Engineer: A phenylalanine sits on a loop near the target's C-terminus, a large nonpolar ring between polar neighbours. It belongs to the site we are studying on an F420-dependent NADP oxidoreductase from the Terrabacteria group.

The target sequence is: MVNISVFGRGNMGKAVGGVFADAGHEVVHFGHDSQVPDDLGQIVILATQYKDMAAVIDAHKEKLKGKIVIDISNPVNFETMDEMLIPAGTSAAEIFADKLPESTVVKAFNTNFFANLTSKKIADQITTTVQIAGDDEKAKATVSQYIKDAGLGVADVGALKRSRELEAMGYLQILLAVREEVTFQGGYAILK

Our first baseline, a 64-residue minibinder, is: SRELTPGEKKFKEVFDELKKSVEEKGLKISNEEFQSYFRQAKKLADKDPSLGEFKAKILEFLFF

How do they meet?

Analyst: All structures and outcomes here are computed, not measured, so real binding may differ. Your ring is target Phe184, which touches binder Phe34, Leu62 and Phe63. The binder's second helix runs along the target loop from Glu180 to Gln185, while its third helix and tail reach target Phe78, Gln49 and Asn11.

Engineer: What comes of changing binder Phe61 to Trp and Phe64 to Thr?

Analyst: This design is predicted to bind more tightly and becomes the baseline. Trp61 keeps the backbone hydrogen bond to target Asn11 and now also rests against that residue. Thr64 keeps the backbone bond to target Met12, loses the one to Asn11 and adds contact with Phe78. Either change could be responsible.

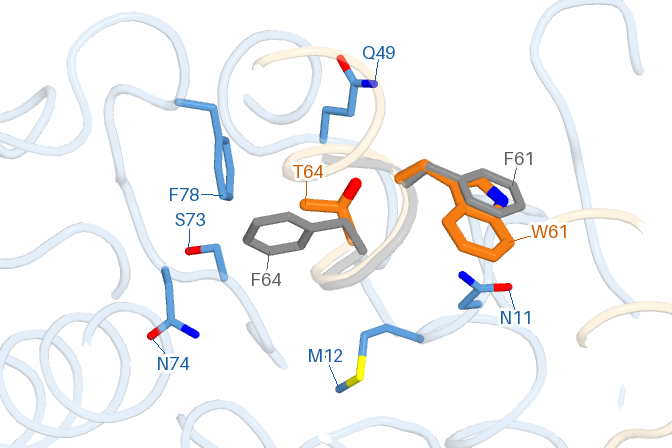
Phe61 to Trp and Phe64 to Thr near target Asn11, Met12 and Phe78, with old side chains gray, new ones orange and target residues blue. These views use one predicted model apiece and draw its polar contacts as dashes; the discussion ignores those that don't recur across predictions.

Engineer: And Asn31 to Leu with Phe38 to Val, in the second helix?

Analyst: That is a far poorer predicted binder, with no reliable placement on the target. Leucine cannot make Asn31's side-chain hydrogen bond to target Thr183, and valine may fall short of target Phe184, which Phe38 touches.

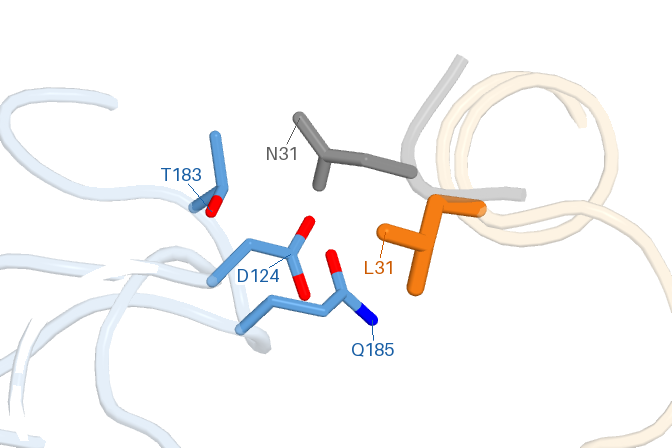
Asn31 to Leu beside target Thr183 and Gln185.

Engineer: What about Thr64 to Tyr alone?

Analyst: It is expected to reduce affinity. The terminal ring adds contacts with target Thr48, Ile72 and Ser73 and a hydrogen bond to the Asn74 backbone. Elsewhere, binder Gln35 loses its bond to the target Phe184 backbone, and binder Lys42 its salt bridge with target Glu180. Accommodating the ring may shift the second helix.

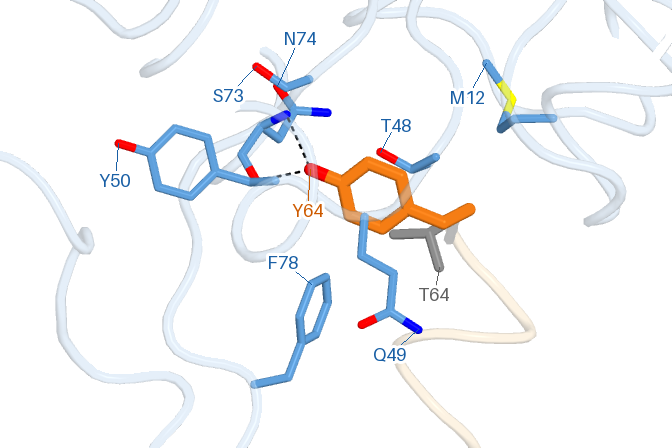
Thr64 to Tyr among target Thr48, Gln49, Ser73 and Asn74.

Engineer: How do Arg39 to Thr and Leu59 to Val fare?

Analyst: The design is predicted to bind more weakly. Val59 still touches target Phe78 and Met81 and adds Val178. Thr39 offers target Glu180 a hydrogen bond in place of a salt bridge, and binder Lys42's bridge goes too, so lost charge pairing is a plausible cause.

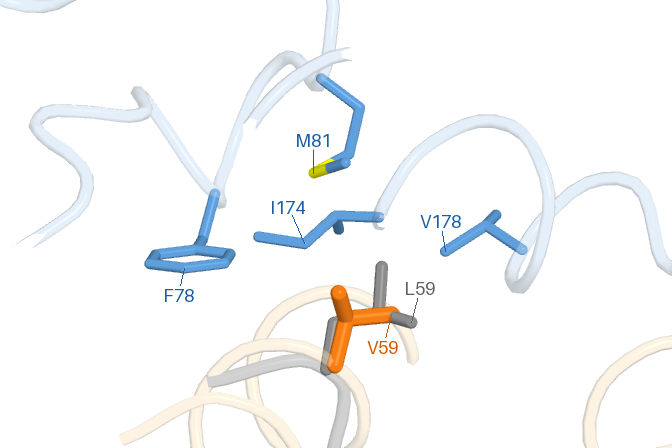
Leu59 to Val near target Phe78, Met81 and Val178.

Engineer: Suppose we change Val22 to Ser and Arg39 to Asn?

Analyst: Predicted affinity falls. In the first helix, Val22 lies against target Phe114, whereas serine only grazes target Asn11. Asn39, shorter than arginine and neutral, gives up the bridge to target Glu180. Both losses may contribute.

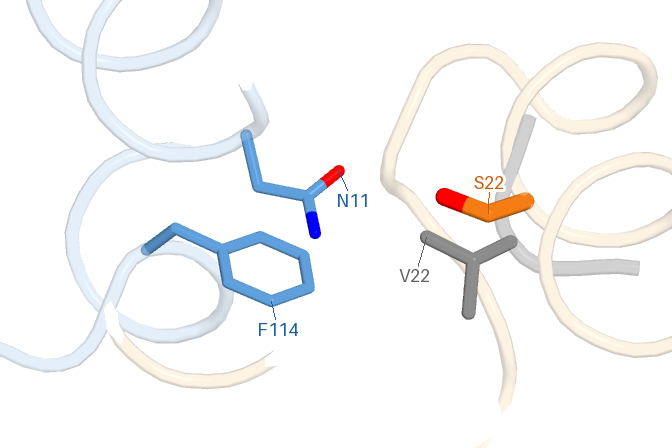
Val22 to Ser with target Asn11 and Phe114.

Engineer: What of Phe34 to Leu, Lys57 to Pro and Thr64 to Asn?

Analyst: Together they give a poorer predicted binder. Leu34 retains target Phe184 but loses Phe114. Asn64 keeps its backbone bond to target Met12 but leaves Gln49 and Phe78. Position 57 has no lasting target contact either way, though proline could disturb the third helix.

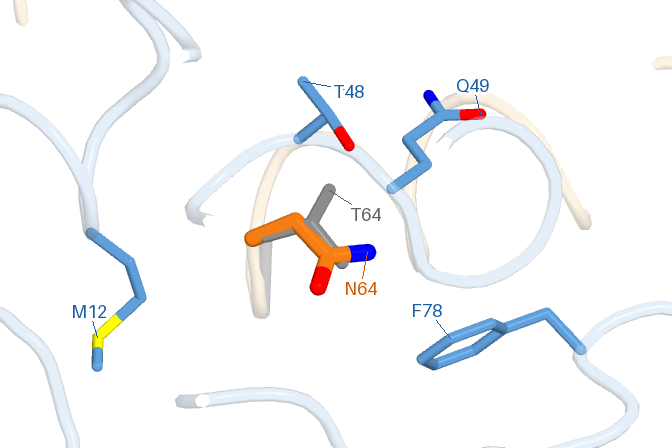
Thr64 to Asn near target Met12, Gln49 and Phe78.

Engineer: And Lys42 to Arg, Ala56 to Leu and Glu60 to Met?

Analyst: These are expected to reduce affinity greatly, and the binder's position becomes uncertain. Methionine cannot replace Glu60's salt bridge with target Lys51, but the effects of Leu56 near target Phe78 and Arg42 near target Glu180 are unknown.

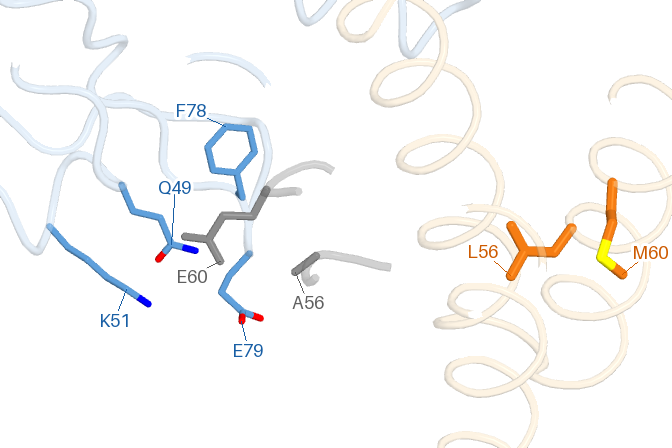
Glu60 to Met and Ala56 to Leu, laid onto the earlier design's pose, with target Gln49, Lys51, Phe78 and Glu79.

Engineer: What does Trp61 to His do by itself?

Analyst: The design is predicted to bind much more weakly, with no dependable bound arrangement. Trp61 leans on target Asn11 and makes a backbone hydrogen bond there. The smaller, more polar histidine may offer too little surface to hold this end of the helix in place.

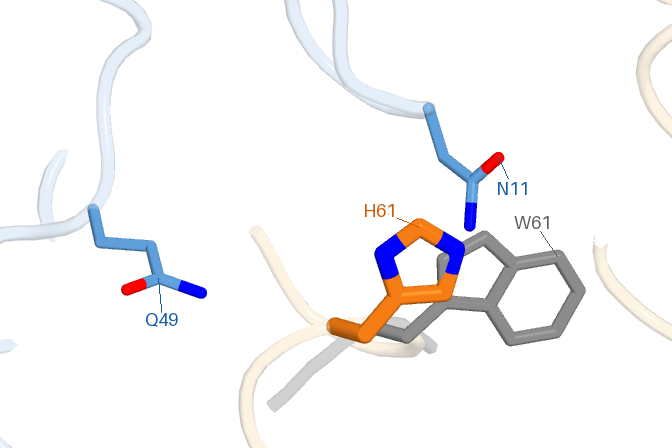
Trp61 to His beside target Asn11 and Gln49.

Engineer: How about Glu23 to Asp, Phe38 to Ile and Lys42 to Tyr?

Analyst: Modelled binding is weaker. Ile38 loses the ring's contact with target Phe184. Tyr42 touches target Val178 but lacks lysine's hydrogen bond to that backbone and its bridge to target Glu180. Position 23 makes no consistent contact in either form.

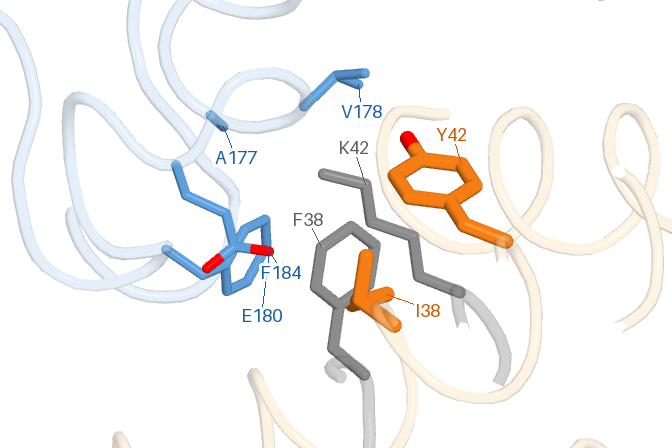
Phe38 to Ile and Lys42 to Tyr near target Val178, Glu180 and Phe184.

Engineer: Take Glu23 to Tyr, Gln35 to Leu and Arg39 to Lys.

Analyst: That is a poorer predicted binder. Tyr23 merely brushes target Asn11 and Lys14. Leu35 loses glutamine's contact with target Thr183 and its bond to the Phe184 backbone. Lys39 stays positive yet no longer pairs with target Glu180, suggesting that arginine's reach or shape matters.

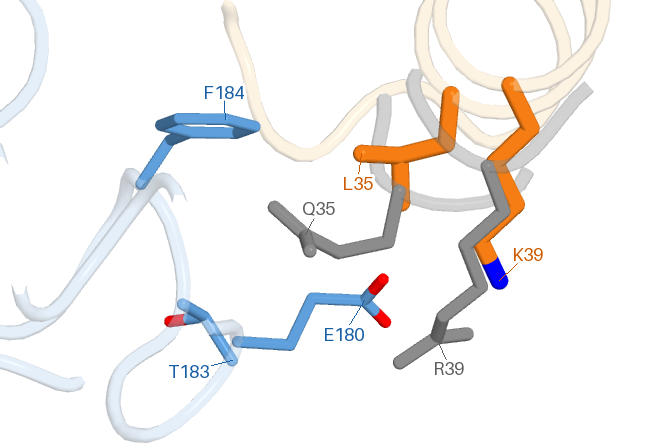
Gln35 to Leu and Arg39 to Lys with target Glu180, Thr183 and Phe184.

Engineer: What about Leu27 to Thr, Lys42 to Met and Ala56 to Lys?

Analyst: They are expected to enhance affinity, and all three enter the baseline. Thr27, in a loop, still meets target Thr118 and Ser119, and Lys56 still meets target Phe78 and Glu79. Met42 loses its hold on the target, while binder Gln35 switches its hydrogen bond to target Glu180 and binder Phe38 gains target Val178. These contacts give no clear explanation.

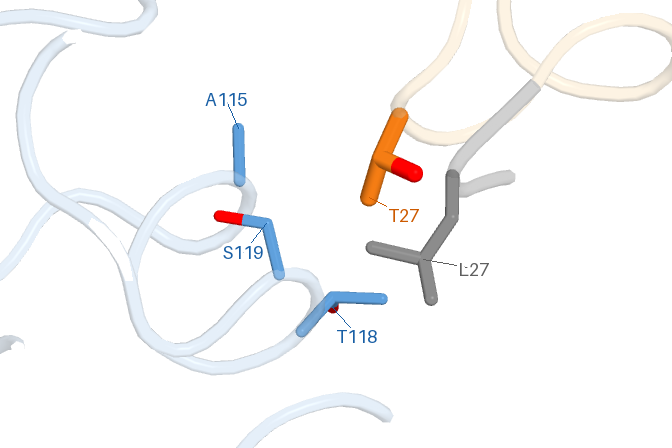
Leu27 to Thr beside target Ala115, Thr118 and Ser119.

Engineer: And changing only Lys56 to Ala?

Analyst: That design is predicted to bind more weakly, so Lys56 stays. Both residues touch target Phe78 and Glu79, but with alanine, distant hydrogen bonds to target Thr183 and Gln185 disappear. Lysine may offer more surface, or offset repulsion between binder Glu53 and target Glu79, although it shows no salt bridge.

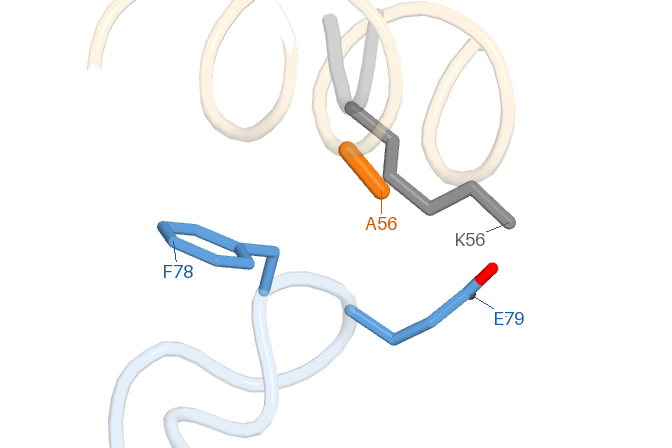
Lys56 to Ala next to target Phe78 and Glu79.

Engineer: What happens with Leu59 to Gly, Trp61 to Tyr and Leu62 to Tyr?

Analyst: Predicted affinity drops sharply, and no trustworthy complex emerges. The original residues touch target Met81, Asn11 and Phe184, respectively. Glycine may loosen the helix and the tyrosines may fit poorly, but their effects cannot be separated.

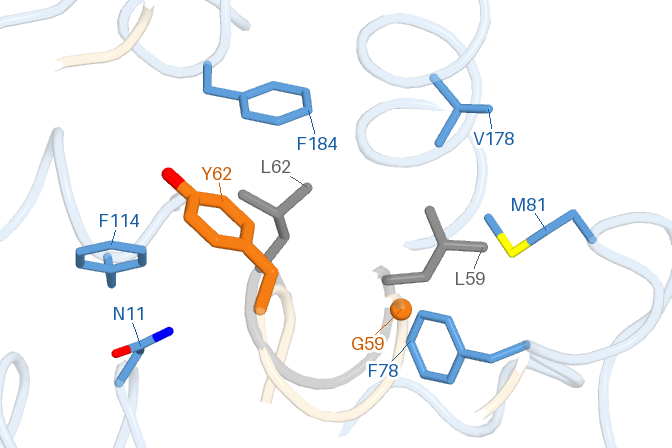
Leu62 to Tyr and Leu59 to Gly near target Met81, Phe114 and Phe184.

Engineer: Consider Asn31 to Gln, Phe34 to Trp and Phe63 to Met.

Analyst: This is a much poorer predicted binder. Gln31 trades a hydrogen bond to target Thr183 for a backbone bond to Gln185, and Trp34 adds target Phe114. Met63 stays among target Phe78, Phe113 and Ile174 and gains Phe184, but loses Ala177 and Val178. A flexible chain may fill this nonpolar pocket less well than a ring.

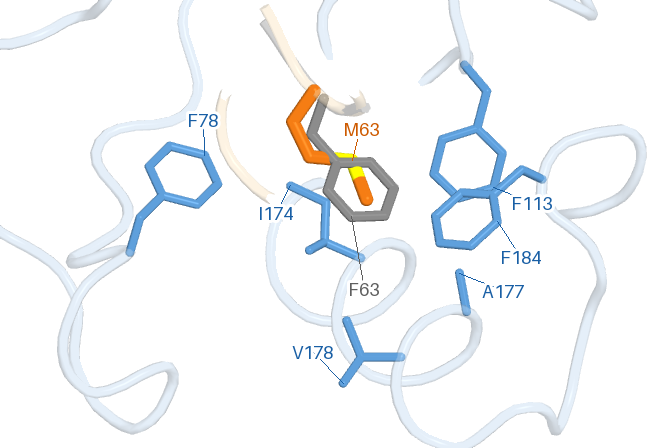
Phe63 to Met among target Phe78, Phe113, Ile174, Ala177 and Val178.

Engineer: And Arg39 to Asp, Glu60 to Ser and Trp61 to Phe?

Analyst: A large loss of affinity is expected. Asp39 puts a negative charge beside target Glu180, probably turning attraction into repulsion. Ser60 hydrogen-bonds to target Gln49 but loses glutamate's packing against Gln49 and Phe78. Phe61 keeps the contacts with target Asn11, though with a smaller ring.

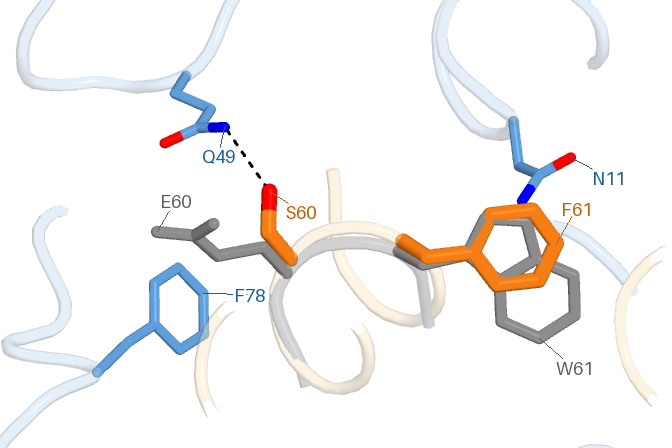
Glu60 to Ser and Trp61 to Phe with target Asn11, Gln49 and Phe78.

Engineer: What does Phe34 to Tyr do alone?

Analyst: The design is predicted to bind far more tightly and becomes the baseline. Tyr34 keeps target Phe184 and reaches Gln185. Binder Gln35 leaves target Glu180 and returns to Thr183 and the Phe184 backbone, while binder Val22 loses target Phe114. A ring with a polar tip may suit this partly polar loop, though no hydrogen bond from the hydroxyl appears.

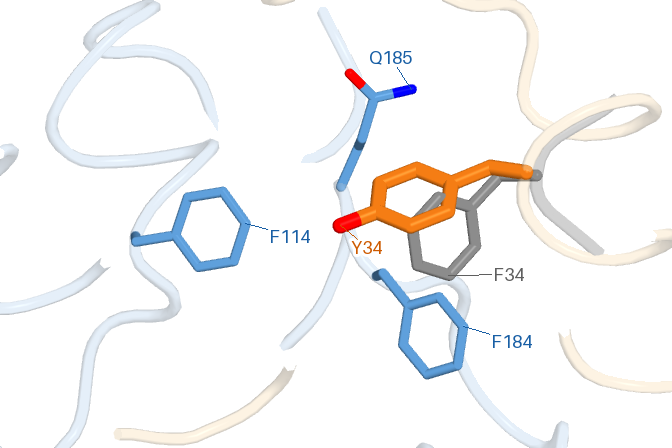
Phe34 to Tyr beside target Phe114, Phe184 and Gln185.

Engineer: How do Lys56 to Glu and Phe63 to Leu compare with that?

Analyst: They are expected to reduce affinity markedly. Leu63, like methionine, misses target Ala177 and Val178. Glu56 keeps its neighbours but brings a negative charge near target Glu79. Hydrogen bonds to target Gln185 and the Phe184 backbone also go, and either change may be the cause.

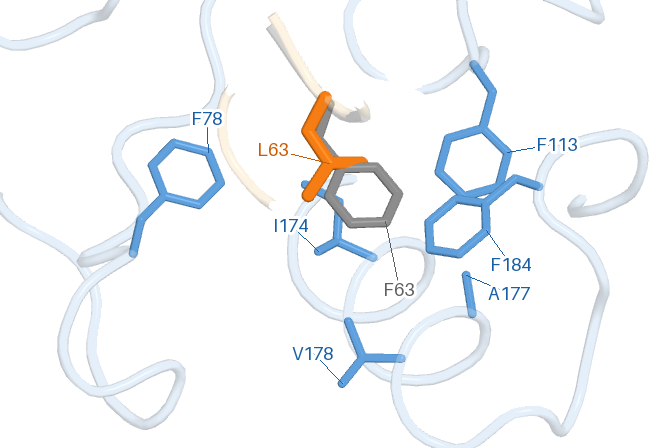
Phe63 to Leu among target Phe78, Phe113, Ala177 and Val178.

Engineer: And Ile29 to His with Tyr34 to Phe?

Analyst: That gives a far poorer predicted binder. His29 preserves the backbone hydrogen bond to target Gln185. Phe34 exchanges target Gln185 for Phe114, and binder Asn31 loses its bond to target Thr183. This fits the earlier preference for tyrosine, though His29 may contribute.

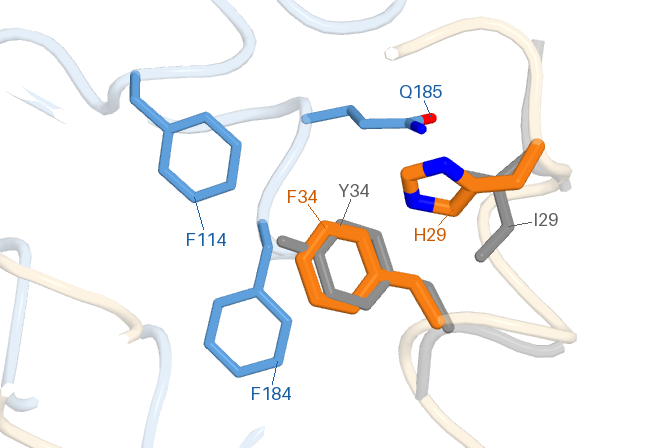
Tyr34 to Phe and Ile29 to His near target Phe114, Phe184 and Gln185.

Engineer: Which design is best overall?

Analyst: The one carrying Leu27 to Thr, Phe34 to Tyr, Lys42 to Met, Ala56 to Lys, Phe61 to Trp and Phe64 to Thr. It is a far better predicted binder than the start, with a confidently modelled interface.

Its sequence is: SRELTPGEKKFKEVFDELKKSVEEKGTKISNEEYQSYFRQAMKLADKDPSLGEFKKKILEWLFT

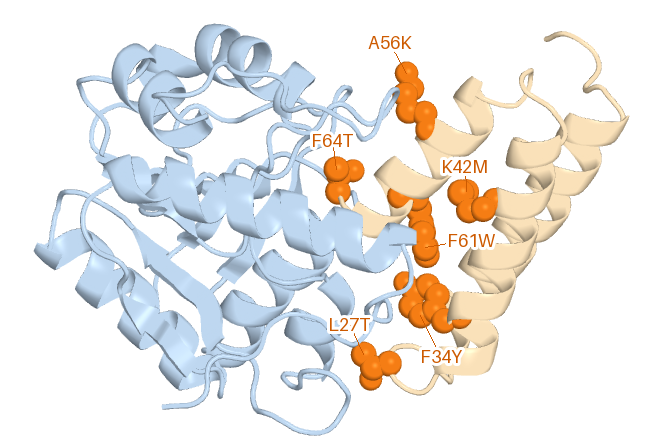
The whole final complex, with the target pale blue, the binder pale orange and side chains that differ from the start as orange spheres.

Engineer: So what does this target want from a binder?

Analyst: The single changes give the clearest evidence. The predictions favor tyrosine at binder position 34 against target Phe184 and Gln185, tryptophan at 61 against target Asn11, and lysine at 56 beside target Phe78 and Glu79. At 64, whose backbone bonds to target Met12, they prefer threonine to the bulkier tyrosine.

The combined changes are less certain. They point to phenylalanine at 63 in the target pocket lined by Phe78, Phe113, Ile174, Ala177, Val178 and Phe184, with binder Phe38, Leu59 and Leu62 covering nearby nonpolar surface. They also favor binder Asn31 and Gln35 for hydrogen bonds to the target loop from Thr183 to Gln185, binder Arg39 opposite target Glu180, and binder Glu60 against target Gln49 and Phe78.

The predictions argue against histidine at 61 and, more tentatively, against nonaromatic residues at 38 and 63, acidic side chains facing target Glu79 or Glu180, and proline or glycine within the third helix.